# A minibinder for a bacterial KTSC domain-containing protein

An arginine, able both to pair with acids and to pack against hydrocarbon, lies on a strand of the target between a histidine and a lysine. That target, a bacterial KTSC domain-containing protein, was modelled with an 82-residue minibinder.

Target sequence: MHKYSTDGHLAGVSAYKIDGHSITVLFNEGWVYLYDEEKPGLHHVRKMQELAKQGSGLSTYISRYVRENYHRKWRQKSGQTTQYRPL

Starting binder sequence: GPELEESELSPSSLRAFRRFLRTGTPGSKSFLVAAASYVRSRAGASGPAAREMRELLRQIRSAPPREASRALRRLIAIARAS

Backbone model:
């Protein structure tokens, strides 16, 4: 059996929310991460916002250039996904 | 409460949080907000305590770093008492 890699299938990102100098990312496994101007920095946040709006490349960018450079992550609450934009 | 979220700080933010607890050295506003959100999410607070913690988080978001740091210490004290 083959696994196909697409931005939506293996990317790991299902939704996002953009707020000024930040982006909140919901991953498929149910974790939510906040990225801001301090972690990983505004240059990264702006690029991530662009990729999120484009609909592809965000997960790859995070895994390569941002990694664990966030302040906090949390589990999404049941029924709270409506505040995020689907990717 | 039954819908409390799990929350984790990154390793570097957890180290900064431990240093804050030990020394009181103010962190950045982004750190203080993240730490407050983390503490609130792990507390089992309800009723008046939960309301006060929400108000303190609001203060932390808007106040200068020294005031935000004092509000975070109060929020931690409430969480420990809950």
């Amino acid at each position: 059996m083959h696994k196909y890699s697409t931005d939506g299938h293996l990317a790991g990102v299902s939704a996002y929310k953009i707020d000024g100098h930040s982006i909140t990312v919901l991953f498929n496994e149910g974790w939510v991460y906040l990225y801001d101007e301090e972690k990983p920095g505004l240059h990264h946040v702006r690029k991530m916002q662009e990729l999120a709006k484009q609909g592809s490349g965000l997960s790859t960018y995070i895994s390569r250039y941002v990694r664990e450079n966030y302040h906090r992550k949390w589990r999404q609450k049941s029924g709270q996904t409506t505040q995020y934009r689907p990717l | 409460g039954p819908e409390l979220e799990e929350s984790e700080l990154s390793p570097s933010s957890l180290r900064a949080f431990r240093r804050f607890l030990r020394t009181g050295t103010p962190g950045s506003k982004s750190f203080l907000v993240a730490a407050a959100s983390y503490v609130r999410s792990r507390a089992g607070a309800s009723g008046p305590a939960a309301r006060e913690m929400r108000e303190l988080l609001r203060q932390i978001r808007s106040a200068p770093p020294r005031e935000a740091s004092r509000a975070l210490r109060r929020l931690i004290a409430i969480a420990r008492a809950s």

All structures and outcomes here were computed predictions, and binding was never measured. Each round made replacements in the working design, the best one up to that point, and was judged against it. Residues belong to the binder unless marked as the target's.

## The binder's N-terminal loop and first two helices

Round 1 made p.Glu8Ala/p.Ser30Thr, removing an acid from the N-terminal loop and adding a methyl group in helix 2. Neither old residue had identifiable partners, because the starting design could not be placed reliably on the target. Predicted binding was weaker. The variant also lacked a dependable position, so no contact explained the loss.

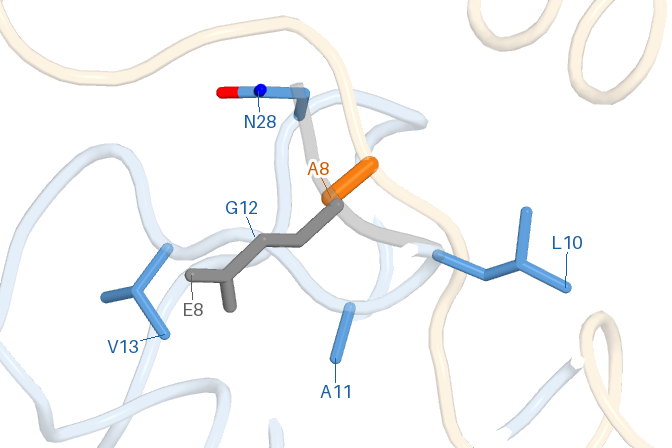
The p.Glu8Ala site near target Leu10, Val13 and Asn28, with the old binder overlaid on the new pose, the old side chain gray, the new one orange and target residues blue. Only one of the repeated predictions is pictured each time, with dashes for its possible hydrogen bonds; some don't hold up in repeat predictions, and the text doesn't count them.

In round 2, p.Glu6Trp/p.Glu8Asp turned one loop glutamate into a large aromatic and shortened another. The pair was expected to hurt, and neither new side chain could be assigned a partner.

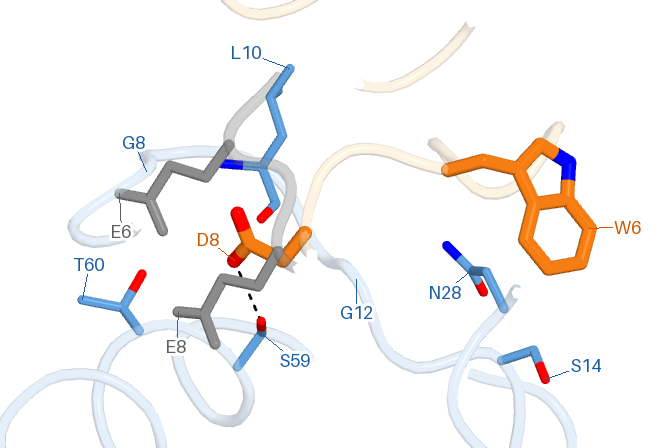
An overlay of p.Glu6Trp/p.Glu8Asp near target Leu10, Asn28 and Thr60.

Round 3 exchanged two loop serines for a phenyl ring and an acid, p.Ser7Phe/p.Ser28Asp. The result was a predicted loss, with the binder's placement still uncertain.

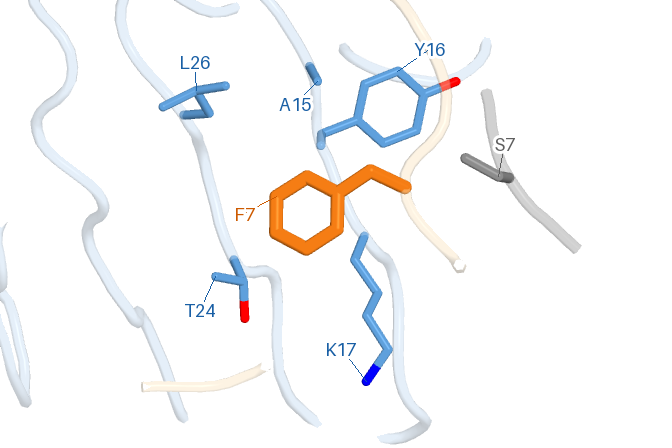
The p.Ser7Phe site, overlaid near target Tyr16, Lys17 and Leu26.

With p.Ser13Asp/p.Ala34Glu, round 4 put negative charge at small residues of helices 1 and 2. This variant was predicted to bind more weakly and offered no trustworthy interface to interpret.

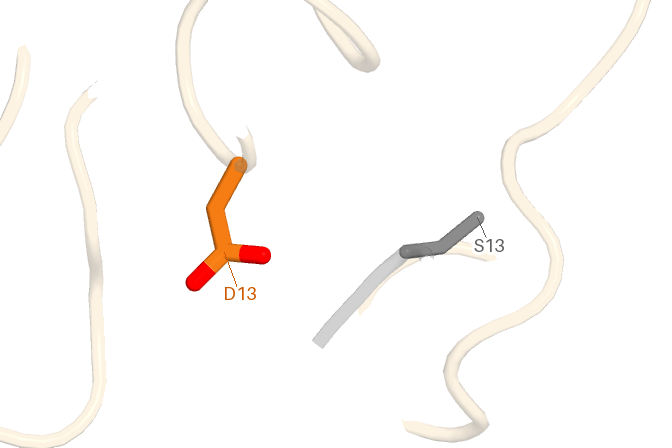
An overlay of p.Ser13Asp, with no target residue near enough to draw.

Round 5, p.Ser13Trp/p.Phe31Tyr, placed an indole on helix 1 and added a hydroxyl to a ring on helix 2. Predicted binding weakened, for reasons the unsettled complex did not reveal.

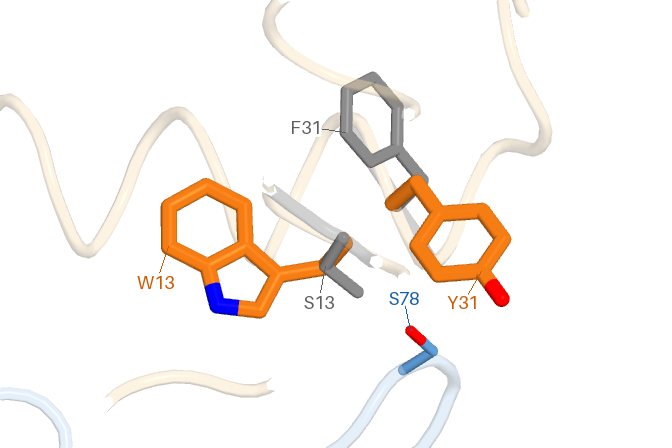
The p.Ser13Trp/p.Phe31Tyr replacements, overlaid with target Ser78 in view.

Round 6 paired the same tyrosine with a flexible, positive side chain in p.Ser13Lys/p.Phe31Tyr. It too was expected to hurt. The tyrosine was never tried alone, so its share in either loss remained unknown.

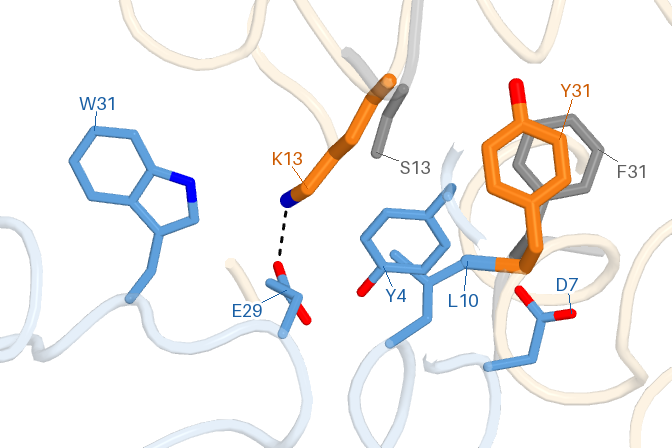
An overlay of p.Ser13Lys/p.Phe31Tyr near target Tyr4, Glu29 and Trp31.

In round 7, p.Glu5Gln/p.Leu9Asp moved a negative charge along the loop at the expense of a hydrophobic side chain. A predicted loss followed, again without a well-defined complex.

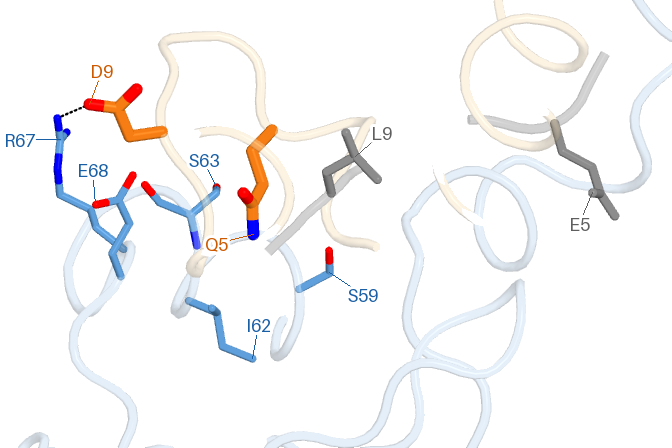
The p.Glu5Gln/p.Leu9Asp sites, overlaid near target Ile62, Arg67 and Glu68.

Round 8 combined an aromatic in the loop with an acid in helix 2, p.Ser7Phe/p.Ser30Glu. Modelled binding was weaker, and there were no dependable contacts to say why.

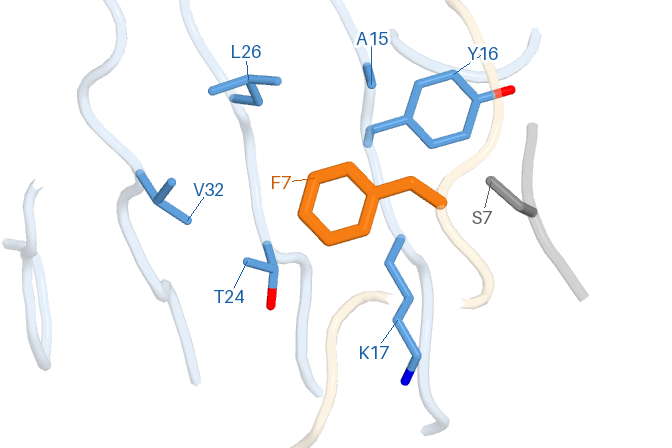
An overlay of p.Ser7Phe beside target Tyr16, Leu26 and Val32.

Round 9, p.Ser7Trp/p.Ser10Gly, enlarged one loop serine and stripped the side chain from another. The variant was predicted to bind more weakly. Its position was also unresolved, and the starting sequence remained the working design.

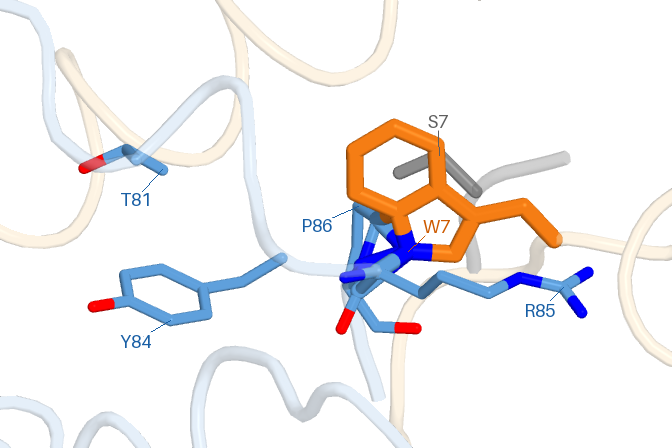
The p.Ser7Trp site, overlaid near target Tyr84, Arg85 and Pro86.

## The N-terminal loop and its surroundings

Round 10 turned two leucines into acids, p.Leu4Glu/p.Leu57Glu, one in the loop and one in helix 3. Neither leucine had an identifiable partner. The predicted gain was large, and this variant became the working design.

The binder now had a defined position. Glu4 formed a salt bridge with target Arg72 and lay against target Trp74, a setting that suits glutamate's carboxylate and two methylene groups. The loop ran alongside that target strand, secured in part by backbone hydrogen bonds. Glu57 made no lasting contact with the target, so Glu4 was the likelier cause, although an indirect effect from helix 3 could not be excluded.

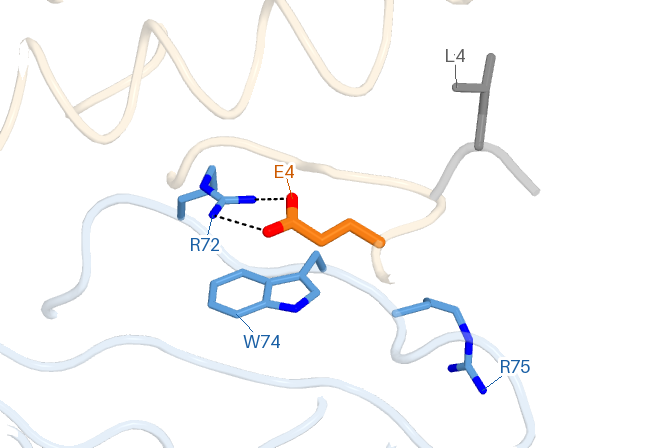
An overlay of p.Leu4Glu beside target Arg72, Trp74 and Arg75.

Round 11 introduced p.Ser7Phe/p.Ser10Pro. Ser7 had hydrogen-bonded to target Arg72. Ser10 had rested on target Tyr70 and bonded to its backbone, while also making a main-chain hydrogen bond with target His71. Predicted binding was far weaker, and the defined placement vanished. Proline lacks an amide hydrogen and restricts the chain, so it may have spoiled the backbone pairing, while phenylalanine may have been too bulky beside the arginine.

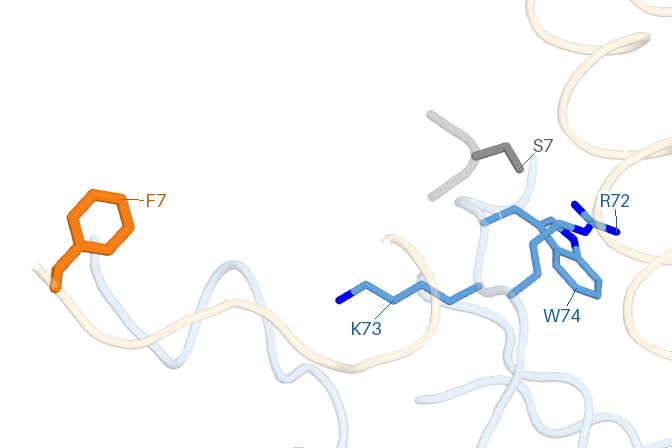
The p.Ser7Phe replacement laid onto the earlier pose, beside target Arg72, Lys73 and Trp74.

In round 12, p.Glu5Trp/p.Glu6Phe made two loop acids aromatic. Glu5 had paired its backbone with that of target Arg75 and leaned on target Lys77, and Glu6 had lain against target Arg75. The change was expected to hurt badly, and no reliable contacts survived. Although neither glutamate had formed a salt bridge, their charge probably suited this basic stretch better than neutral rings did.

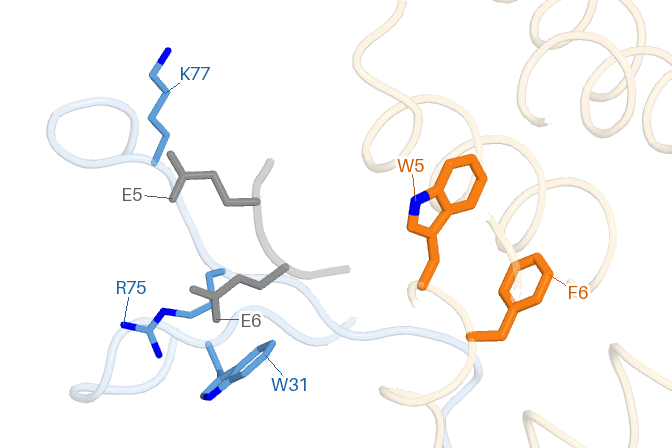
The p.Glu5Trp/p.Glu6Phe replacements on the earlier pose, with target Trp31, Arg75 and Lys77.

## The target's histidine and the adjoining strand

Round 13 tried p.Ser13His/p.Phe31Met. Ser13 had touched target His71 and hydrogen-bonded to it, whereas Phe31 had only grazed target Glu38 and His71. A large predicted loss resulted, leaving the binder without a settled position. An imidazole may not have fitted where a small hydroxyl had, and losing the phenyl ring could have disturbed the binder's own packing.

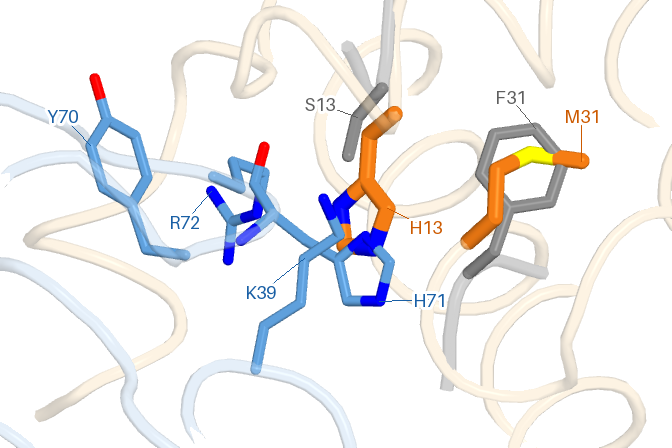
The p.Ser13His/p.Phe31Met sites on the earlier pose, near target Lys39, Tyr70 and His71.

Round 14, p.Glu4Arg/p.Glu5Asp, reversed the charge that paired with target Arg72 and shortened the residue lying against target Lys77. The variant was predicted to bind much more weakly and could no longer be placed with confidence. Repulsion between the new arginine and the target's was a plausible reason, though the aspartate may have contributed.

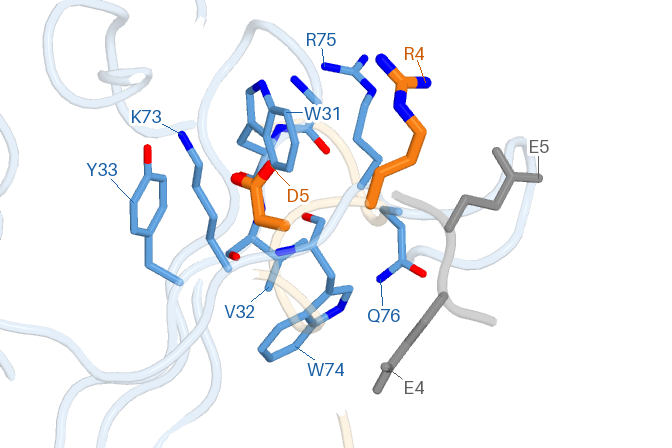
The p.Glu4Arg/p.Glu5Asp replacements on the earlier pose, near target Trp31, Lys73, Trp74 and Arg75.

Round 15 altered helix 2 with p.Ser30Glu/p.Phe31Met. Ser30 had hydrogen-bonded to target Asp36 and His71 and sat against target Glu38, next to the light contacts of Phe31. Predicted binding fell sharply, and the interface became uncertain. A carboxylate beside two target acids was probably repelled, but the methionine, shared with round 13, could also have been responsible.

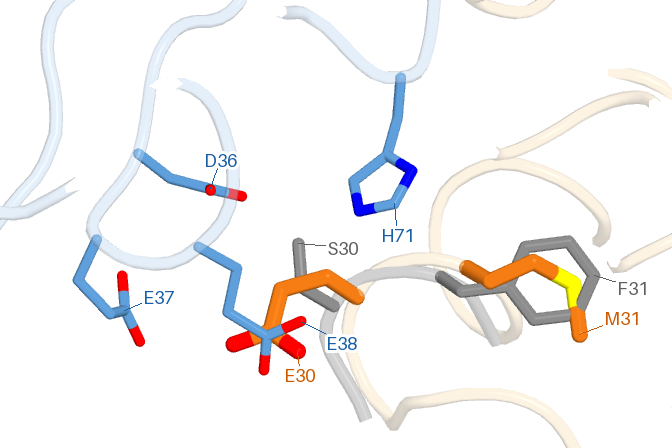
The p.Ser30Glu/p.Phe31Met sites on the earlier pose, beside target Asp36, Glu38 and His71.

In round 16, p.Ser7Val/p.Ala71Leu removed the hydroxyl of a serine that bonded to target Arg72 and enlarged a helix 4 alanine with no persistent target contact. Predicted binding was far stronger, and both replacements joined the working design.

Val7 packed against target Arg72, while Leu71 found no steady partner on the target. Ala34 also came to rest on that arginine, Leu9 and Ser37 ceased to touch it, and Ser30 lost its hydrogen bond to target His71. A compact hydrophobic group may have fitted the arginine better than serine or the large rings tried earlier. However, Leu71 could have acted through the binder's fold, so the credit could not be divided.

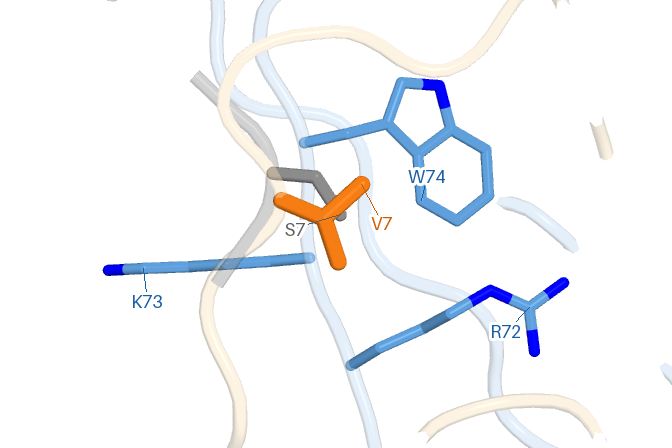
The p.Ser7Val replacement beside target Arg72, Lys73 and Trp74.

Round 17 made p.Glu4Asp/p.Ala34Glu. Glu4 had held its salt bridge to target Arg72 and its contact with target Trp74, and Ala34 had nestled against target His71 and Arg72. The pair was expected to hurt greatly, and it left no dependable pose. Aspartate kept the charge but perhaps lacked the reach, while glutamate may have crowded a space suited to a methyl group.

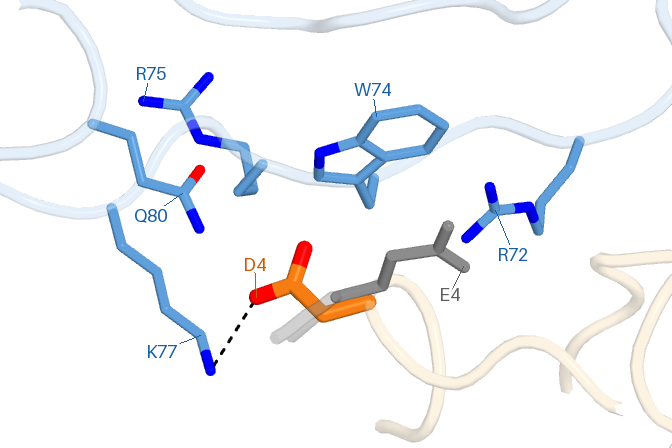
The p.Glu4Asp replacement with target Arg72, Trp74, Arg75 and Lys77.

## The target's flanking loops

Round 18, p.Ser10Ile/p.Ser28Lys, replaced two loop serines. Ser10 had bonded to the backbone at target Tyr70 and His71, and Ser28 to target Glu38. The predicted loss was large, and the binder's position again became unclear. Lysine might have complemented the acid, but any such benefit was outweighed, possibly because close hydrogen bonds gave way to bulk.

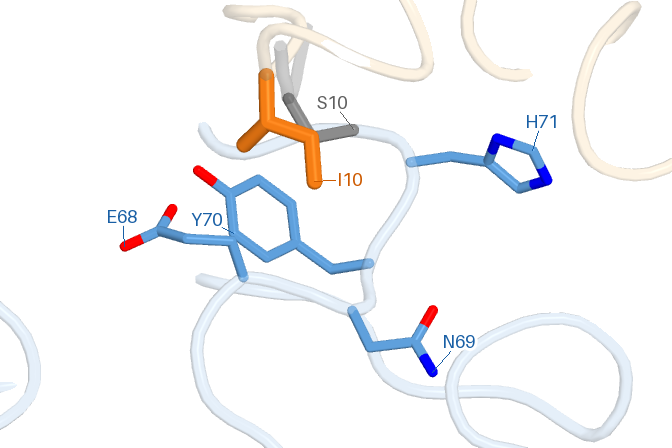
The p.Ser10Ile replacement on the earlier pose, near target Glu68, Tyr70 and His71.

## The whole interface

The best design overall came from round 16 and carried p.Leu4Glu/p.Ser7Val/p.Leu57Glu/p.Ala71Leu. It was predicted to bind far more tightly than the start, through a confidently modelled interface.

Final binder sequence: GPEEEEVELSPSSLRAFRRFLRTGTPGSKSFLVAAASYVRSRAGASGPAAREMRELERQIRSAPPREASRLLRRLIAIARAS

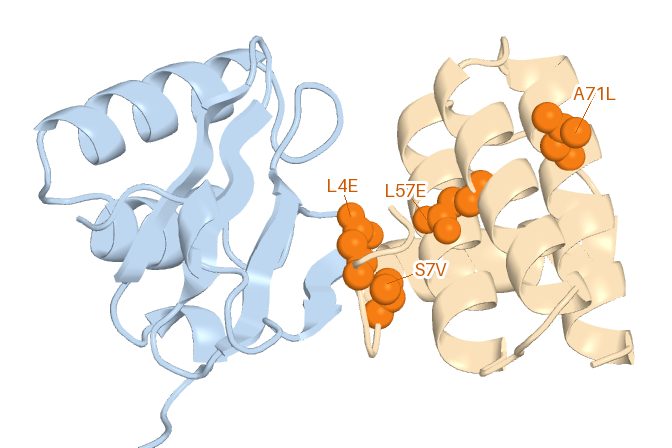
The final complex, with the target pale blue, the binder pale orange and side chains that differ from the start as orange spheres.

The predictions favored an acidic binder loop laid along the target's basic strand. Glu4 reached target Arg72 and Trp74, and a compact hydrophobic residue, Val7, lay against the same arginine. Glu5 and Glu8 paired their backbones with target Arg75 and Lys73, respectively, while Glu6 rested on target Arg75 and Glu8 also touched target Trp31.

Around the target's loops, the predictions favored small hydrogen-bonding side chains: Ser10 at target Tyr70, Ser12 at target Lys39, Ser13 at target His71, Ser28 at target Glu38 and Ser30 at target Asp36. The ring of Phe31 and the small Ala34 added nonpolar packing against target His71.

The predictions disfavored variants with a positive or shorter residue at binder position 4, aromatics at positions 5 to 7, proline or isoleucine at 10, larger residues at 13 or 28, methionine at 31, or glutamate at 30 or 34. Because every replacement came with a partner, each of these cautions remained an inference from pairs.